# Recognition of a universal stress protein by a minibinder

The target was a nucleotide-binding universal stress protein of the UspA family, from Actinomycetes.

Target sequence: MTVLVGFLPTPQGEAAFDAAITEAQRRAEPLLLVNSPRGGAPISAEAADERTIADLTERARRAGVQLHLHTSAHTGELADHLLRTAEEVTASVIVIGLRKRSPVGKLFLGSTAQRILLDADRPVLAVKPHTGTPGATLS

Starting minibinder: SYPYFIIYPPNKKAIVRSLKDIRRFMPPSKNPEKIEEIIEELKKTEDDEKARQLFLKLVQLIFD

Computed backbone of the complex, before any changes:
């Protein structure tokens, strides 16, 4: 069985990755990271660049978690892609990050999060973005 | 503030089963009375789509 995390290079994606590492350690399972930008665009802000991938890989190695990467583009709905992938790898849990409307705003359940929470046939771990500075990225 | 597990709700029966885990492991909430109102409405409703929408609202309040 495998812990699956949906990752975007965002504060909630980082929070989801951290929670997924902890779950993979606790479960003694590998971690599958899905970064699947919408297809048809030559460059996407949703795509994790090589530096980000290298950083996530080193963090998993330091945590003693076997990381697998699934970085292909998707067409259609992202939620369907994540749910199909979870079925294919027999995911024990799907980890997703929730976003806020603003740094101090309430949580926002986007269509992908809603679909996964309602339609998953396995446990979903929904994670709040890391609290703190809006500039946690080097802005 | 807390990461936690949310048991998936494919239908009303699965949602009601998940409520036991939610009540047991739920972090402190700013809206405890509203949460209880939604839980009671979830137990009563026979409409799967209404139950799914109430569940999404419950999730939002729990994380609030």

All structures and effects described here were predicted by computation and assessed at the interface, not measured.

## The binder's first strand and its surroundings

The first design carried Y2P, at a loop tyrosine that only grazed target K128. Predicted binding was essentially unchanged, and the starting sequence remained the parent. The complex could not be modelled reliably, so the proline's contacts were unknown.

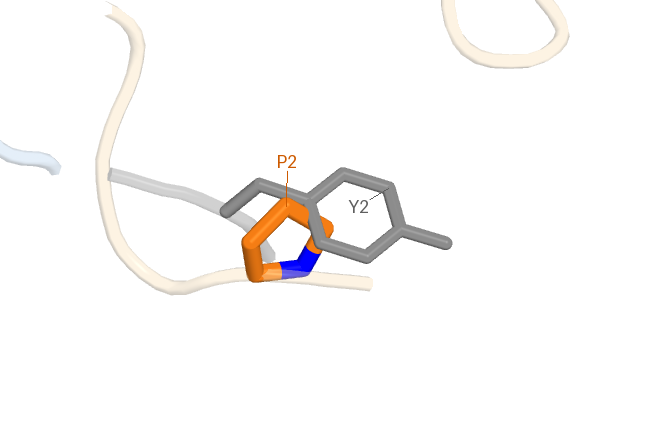
Y2P, with the old side chain gray and the new one orange; target residues, blue in close-ups, were too distant to draw here. Throughout, dashed lines are the polar contacts of just the one model drawn; the text goes by what most predictions agree on, which may be fewer bonds.

I7F replaced a strand isoleucine that had no consistent contact with the target. Predicted affinity rose, and this design became the parent. F7 lay against target L117 and A126 and formed a backbone hydrogen bond with target V124, while binder P3 gained one with target K128. The larger ring probably reached a hydrophobic patch and helped seat the strand.

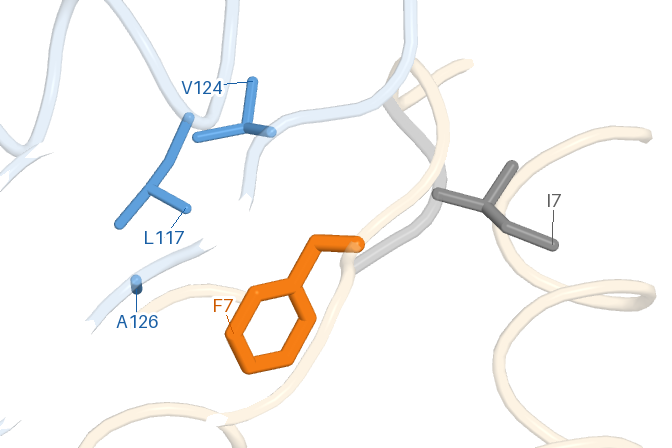
I7F with target L117, V124 and A126.

I6P+Q60E+F63L altered both the strand and the third helix. I6 had touched target L125, Q60 had hydrogen-bonded to the backbone of target L107, and F63 had nestled among target L98, L107, A126 and K128. The design was predicted to bind worse. P6 only brushed target V124, E60 rested on target L109 without the hydrogen bond, and L63 lost target L98 and A126. Proline, lacking an amide hydrogen, suits strands poorly, but any of the substitutions could have contributed.

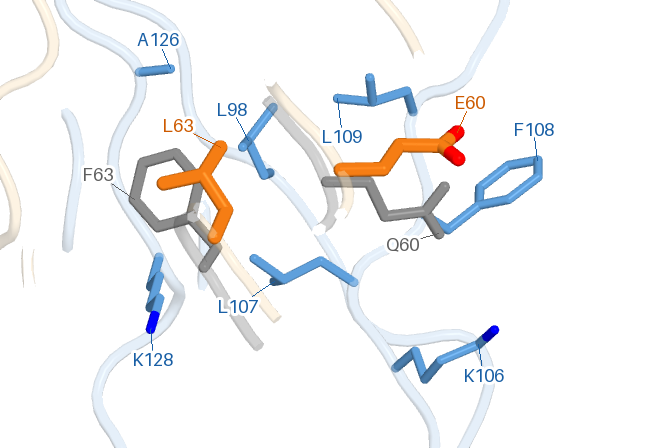
F63L and Q60E with target L98, L107, L109, A126 and K128.

Y2P was then made in the parent containing F7, where Y2 still only grazed target K128. This time the design was superior by the score and was carried forward. P2 made equally marginal contact, and binder L56 lost its contact with target L117, so the contacts did not explain the gain.

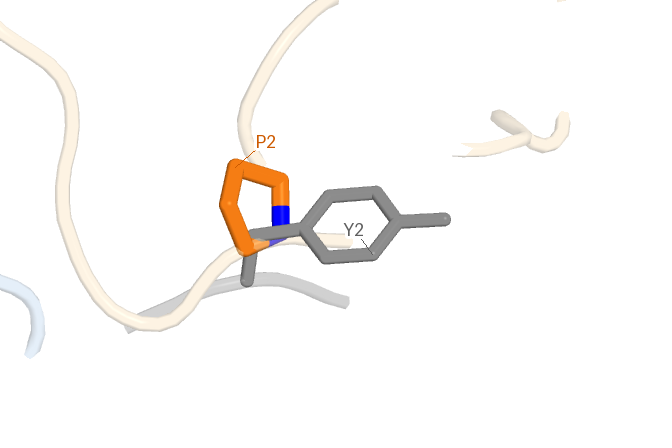
Y2P, with no target residue near enough to draw.

Y4M+F7V changed two strand residues: Y4, which lay on target L125 and V127, and F7, on target L117 and A126. Predicted affinity fell sharply. M4 kept the tyrosine's partners and added target A19, whereas V7 kept its backbone bond but no longer reached target A126. Loss of the ring at position 7 was a plausible cause, though it was not isolated.

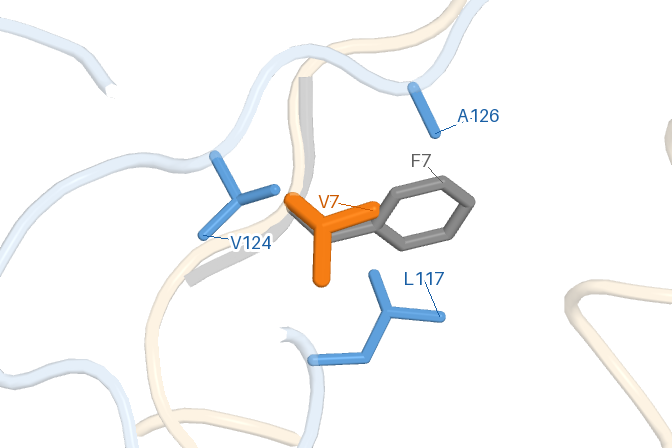
F7V with target L117, V124 and A126.

## The third helix and the loop after the strand

V59L enlarged a helix residue that rested on target L109. Predicted binding was greatly reduced. No reliable arrangement of the complex emerged, so crowding by the longer side chain was only a conjecture.

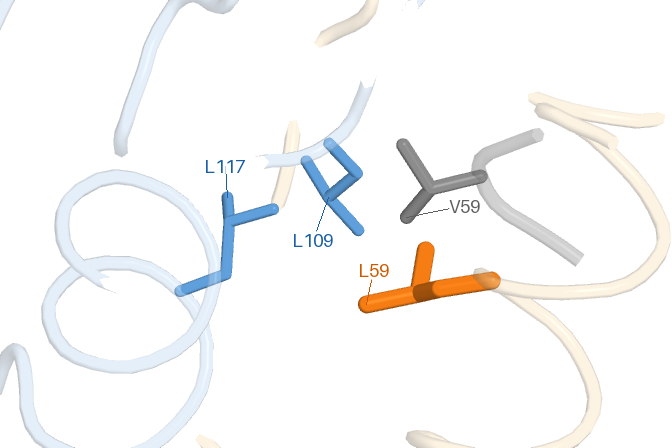
V59L with target L109 and L117.

P9F+P10Y+F63V replaced P9, beside target A120 and D121, P10, beside target L118, and F63, in its largely hydrophobic pocket. The combination was expected to hurt. F9 now met target L118 and Y10 met target D121, while V63 retained only target L98 and L107. A less well filled pocket or a rearranged loop may have outweighed the contacts gained elsewhere.

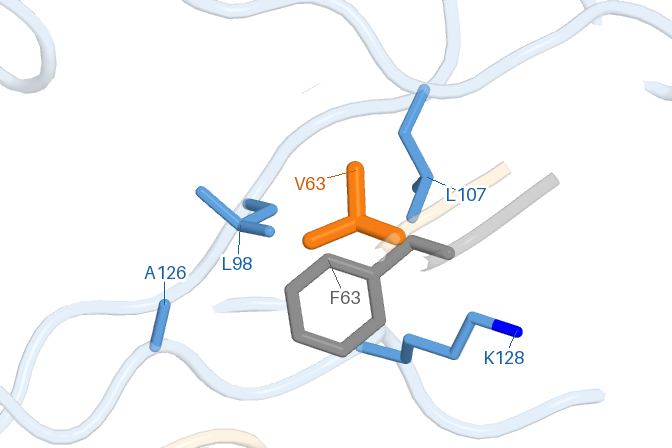
F63V with target L98, L107, A126 and K128.

R52K+L56I acted on the helix, where R52 formed a salt bridge with target D119 and touched target L118, and L56 contacted target Q114 and L118. The design was far inferior by the score. Its placement on the target was uncertain, leaving no contacts to interpret and no way to divide the blame.

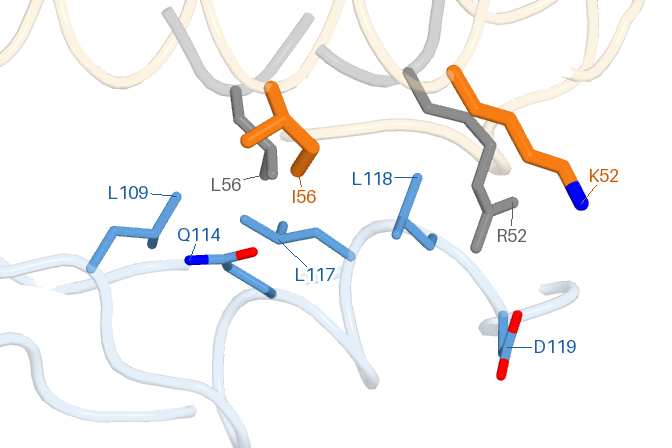
L56I and R52K with target Q114, L118 and D119.

## Side chains along the strand and helix

P3D+Y4S+I6R made the binder's N-terminal stretch more polar. P3 had shared a backbone hydrogen bond with target K128, Y4 had covered target L125 and V127, and I6 had touched target L125. Predicted binding improved, making this the parent. D3 kept the backbone bond, S4 touched target V127, and R6 lay against target P123, close to the like charges of target R26 and R27. These contacts did not account for the gain, but suggested that the three positions did not require hydrophobic side chains.

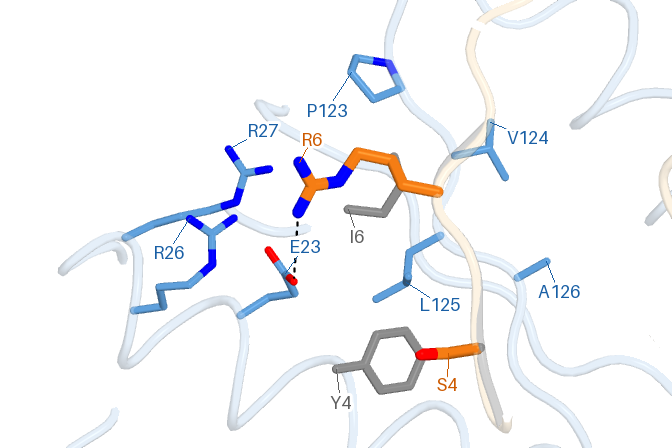
I6R and Y4S with target E23, R26, R27, P123 and L125.

F5L+R6M+F63Y replaced F5, whose backbone paired with target A126, R6, on target P123, and the pocket residue F63. This design was predicted to bind much worse. L5 kept the pairing, M6 added target V93 and L125, and Y63 added a hydrogen bond to the backbone of target A126, although binder P9 lost target A120. The contacts offered no clear explanation; burying a hydroxyl at position 63 may have cost more than its bond returned.

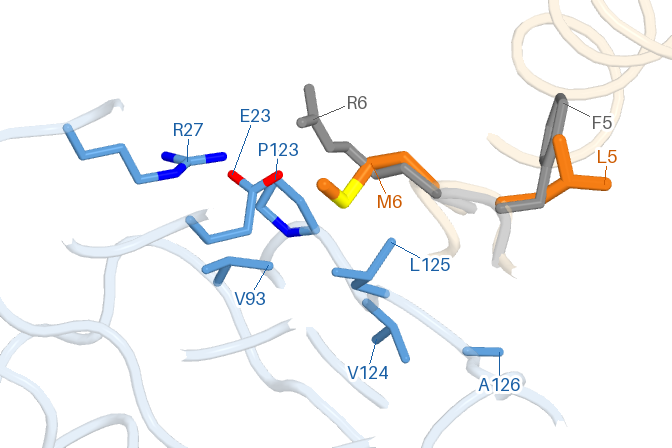
R6M and F5L with target V93, P123, L125 and A126.

F7Y+L56K+D64H changed F7, on target L117 and A126, L56, on target L109, Q114 and L118, and D64, salt-bridged to target K106. Predicted affinity fell steeply, and the model gave no dependable complex. Polar groups on hydrophobic surfaces and removal of the acidic partner for the salt bridge were all possible causes.

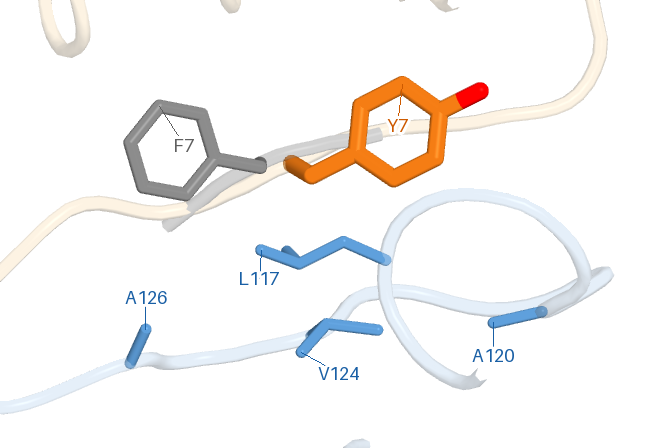
F7Y with target L117, A120, V124 and A126.

## The loop and nearby target charges

P10K exchanged the loop proline that leaned on target L118. The substitution was expected to hurt considerably. K10 only skimmed target A120 and D121, forming no salt bridge, and binder P9 traded target D121 for L117. The rigid proline had probably helped shape the loop.

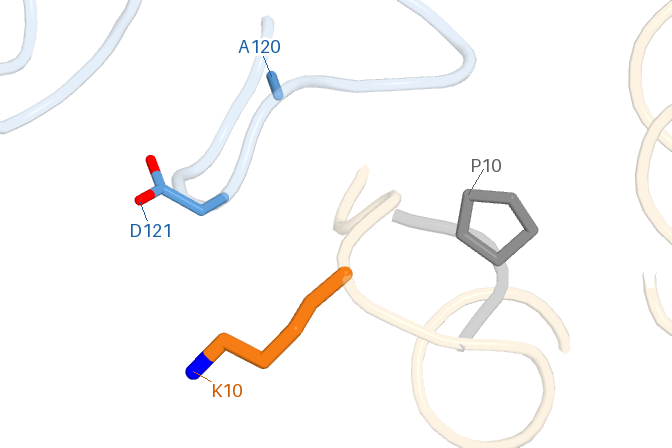
P10K with target A120 and D121, the old binder overlaid on the new pose.

D3W+R6E+Q60I replaced D3, backbone-bonded to target K128, R6, near target R26 and R27, and Q60, bonded to the backbone of target L107. Predicted binding was reduced. W3 added packing against target K128, and E6 formed a salt bridge with target R27 but approached the like charge of target E23. I60 touched target L109 and lost the hydrogen bond. That loss may have mattered, and reversing the charge at position 6 perhaps only exchanged one repulsion for another.

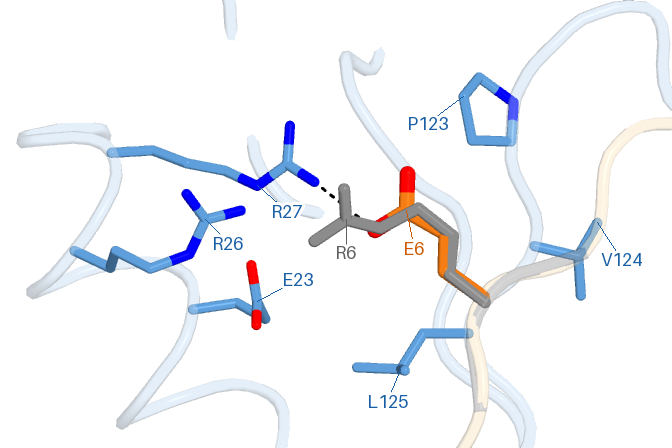
R6E with target E23, R26, R27 and P123.

P9S+D21E changed P9, which contacted target A120, D121 and R122, and D21, a first-helix residue without a stable target partner. The design was predicted to bind better and became the parent. S9 hydrogen-bonded to the backbone of target L117, binder Y8 gained target D121 and R122, and binder P10 eased away from target L118. Since E21 also lacked a stable partner, the serine was the likelier contributor, though it was never tested alone.

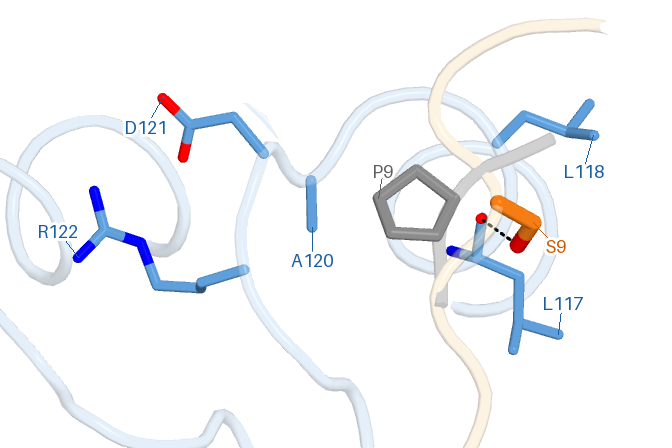
P9S with target L117, A120, D121 and R122.

## The contact face of the third helix

R52K altered the arginine that touched target L118, hydrogen-bonded to its backbone and paired with target D119. Predicted affinity dropped markedly. K52 still touched target L118 but made neither polar interaction. Positive charge alone was apparently insufficient: arginine's longer reach and branched guanidinium group can engage two partners at once.

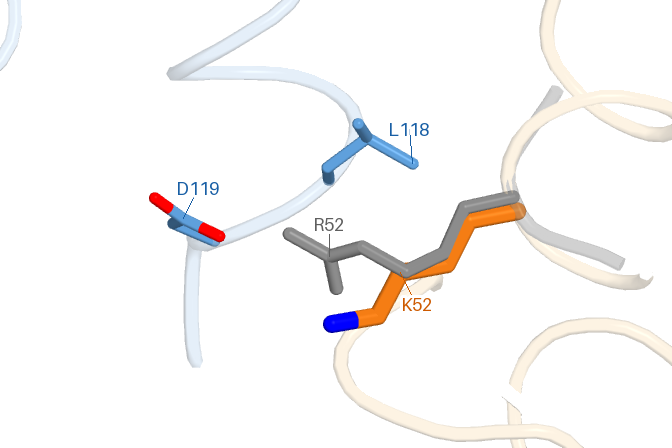
R52K with target L118 and D119.

P10K+V59L replaced P10, now only brushing target L118, A120 and D121, and V59, on target L109. By the score, the result was far inferior to the parent. K10 had no consistent partner. L59 reached target L117 as well, but binder F7 lost target A126 and binder L56 lost target L109, suggesting that the added bulk displaced its neighbours. Each substitution had also fared badly alone.

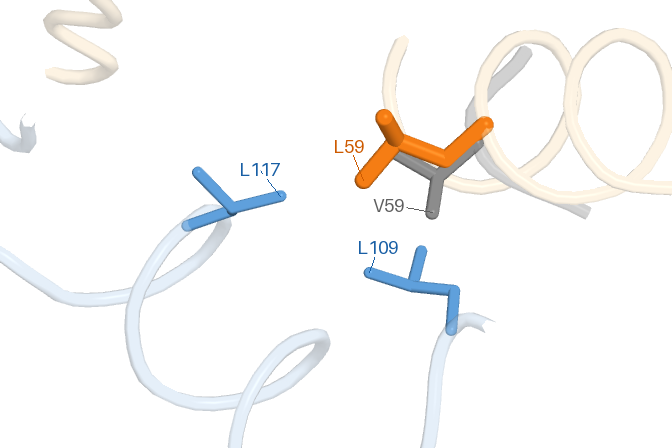
V59L with target L109 and L117, the old binder overlaid on the new pose.

I15L+F63L combined a change at I15, which had no stable target contact, with one at F63, among target L98, L107, A126 and K128. Predicted binding was strongly reduced. L63 touched target L98, L107 and L109 but missed A126 and K128, probably leaving part of the pocket unfilled.

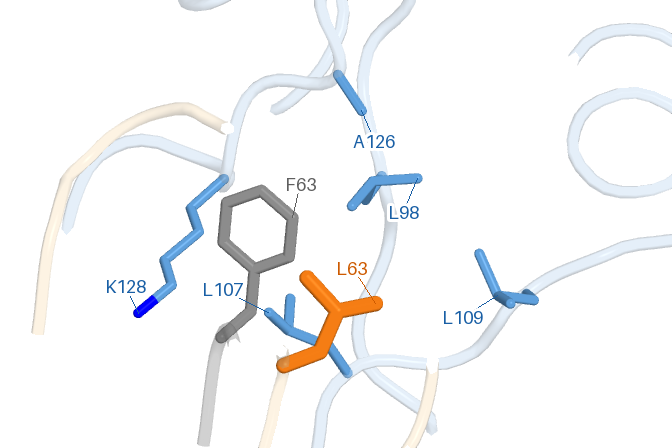
F63L with target L98, L107, L109, A126 and K128.

F63L alone removed the same ring from the same partners. It too was predicted to bind far worse. L63 held only target L98 and L107. This substitution was thus sufficient for a large loss, most likely because leucine could not span the pocket.

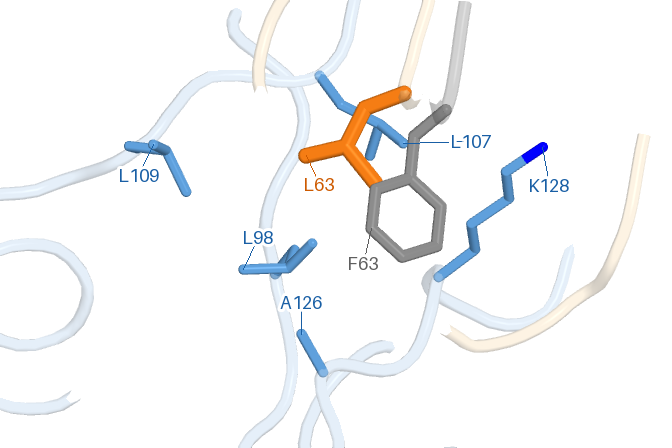
F63L as a single substitution, with target L98, L107, A126 and K128.

## The interface as a whole

The best design carried Y2P+P3D+Y4S+I6R+I7F+P9S+D21E. It was predicted to bind far better than the starting minibinder, and its interface was modelled with confidence.

Final sequence: SPDSFRFYSPNKKAIVRSLKEIRRFMPPSKNPEKIEEIIEELKKTEDDEKARQLFLKLVQLIFD

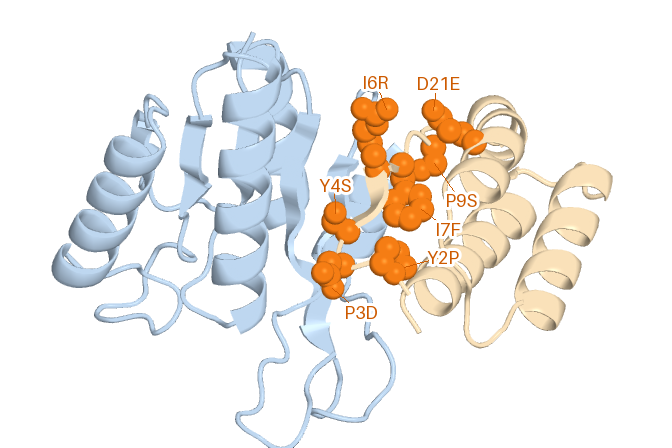
The final complex, with the target pale blue, the binder pale orange and side chains that differ from the start as orange spheres.

The predictions favored a binder whose backbone at positions 3, 5 and 7 paired with target K128, A126 and V124, with phenylalanine at 7 covering target L117 and A126. Binder positions 3, 4 and 6 accepted polar side chains. In the following loop, the favored arrangement had serine at 9, bonded to the backbone of target L117, and proline at 10.

On the third helix, the predictions favored arginine at 52 for target L118 and D119, leucine at 56 and the compact valine at 59 against the target's leucines, and phenylalanine at 63 spanning the pocket. Glutamine at 60 supplied a bond to the target backbone, although positions 56 and 60 were never varied alone. The clearest things to avoid were lysine at 10 or 52 and leucine at 59 or 63; valine or tyrosine at 7 or 63 was also disfavored, but was tried only in combinations. Neither chemical similarity nor added contacts guaranteed that predicted binding would be preserved.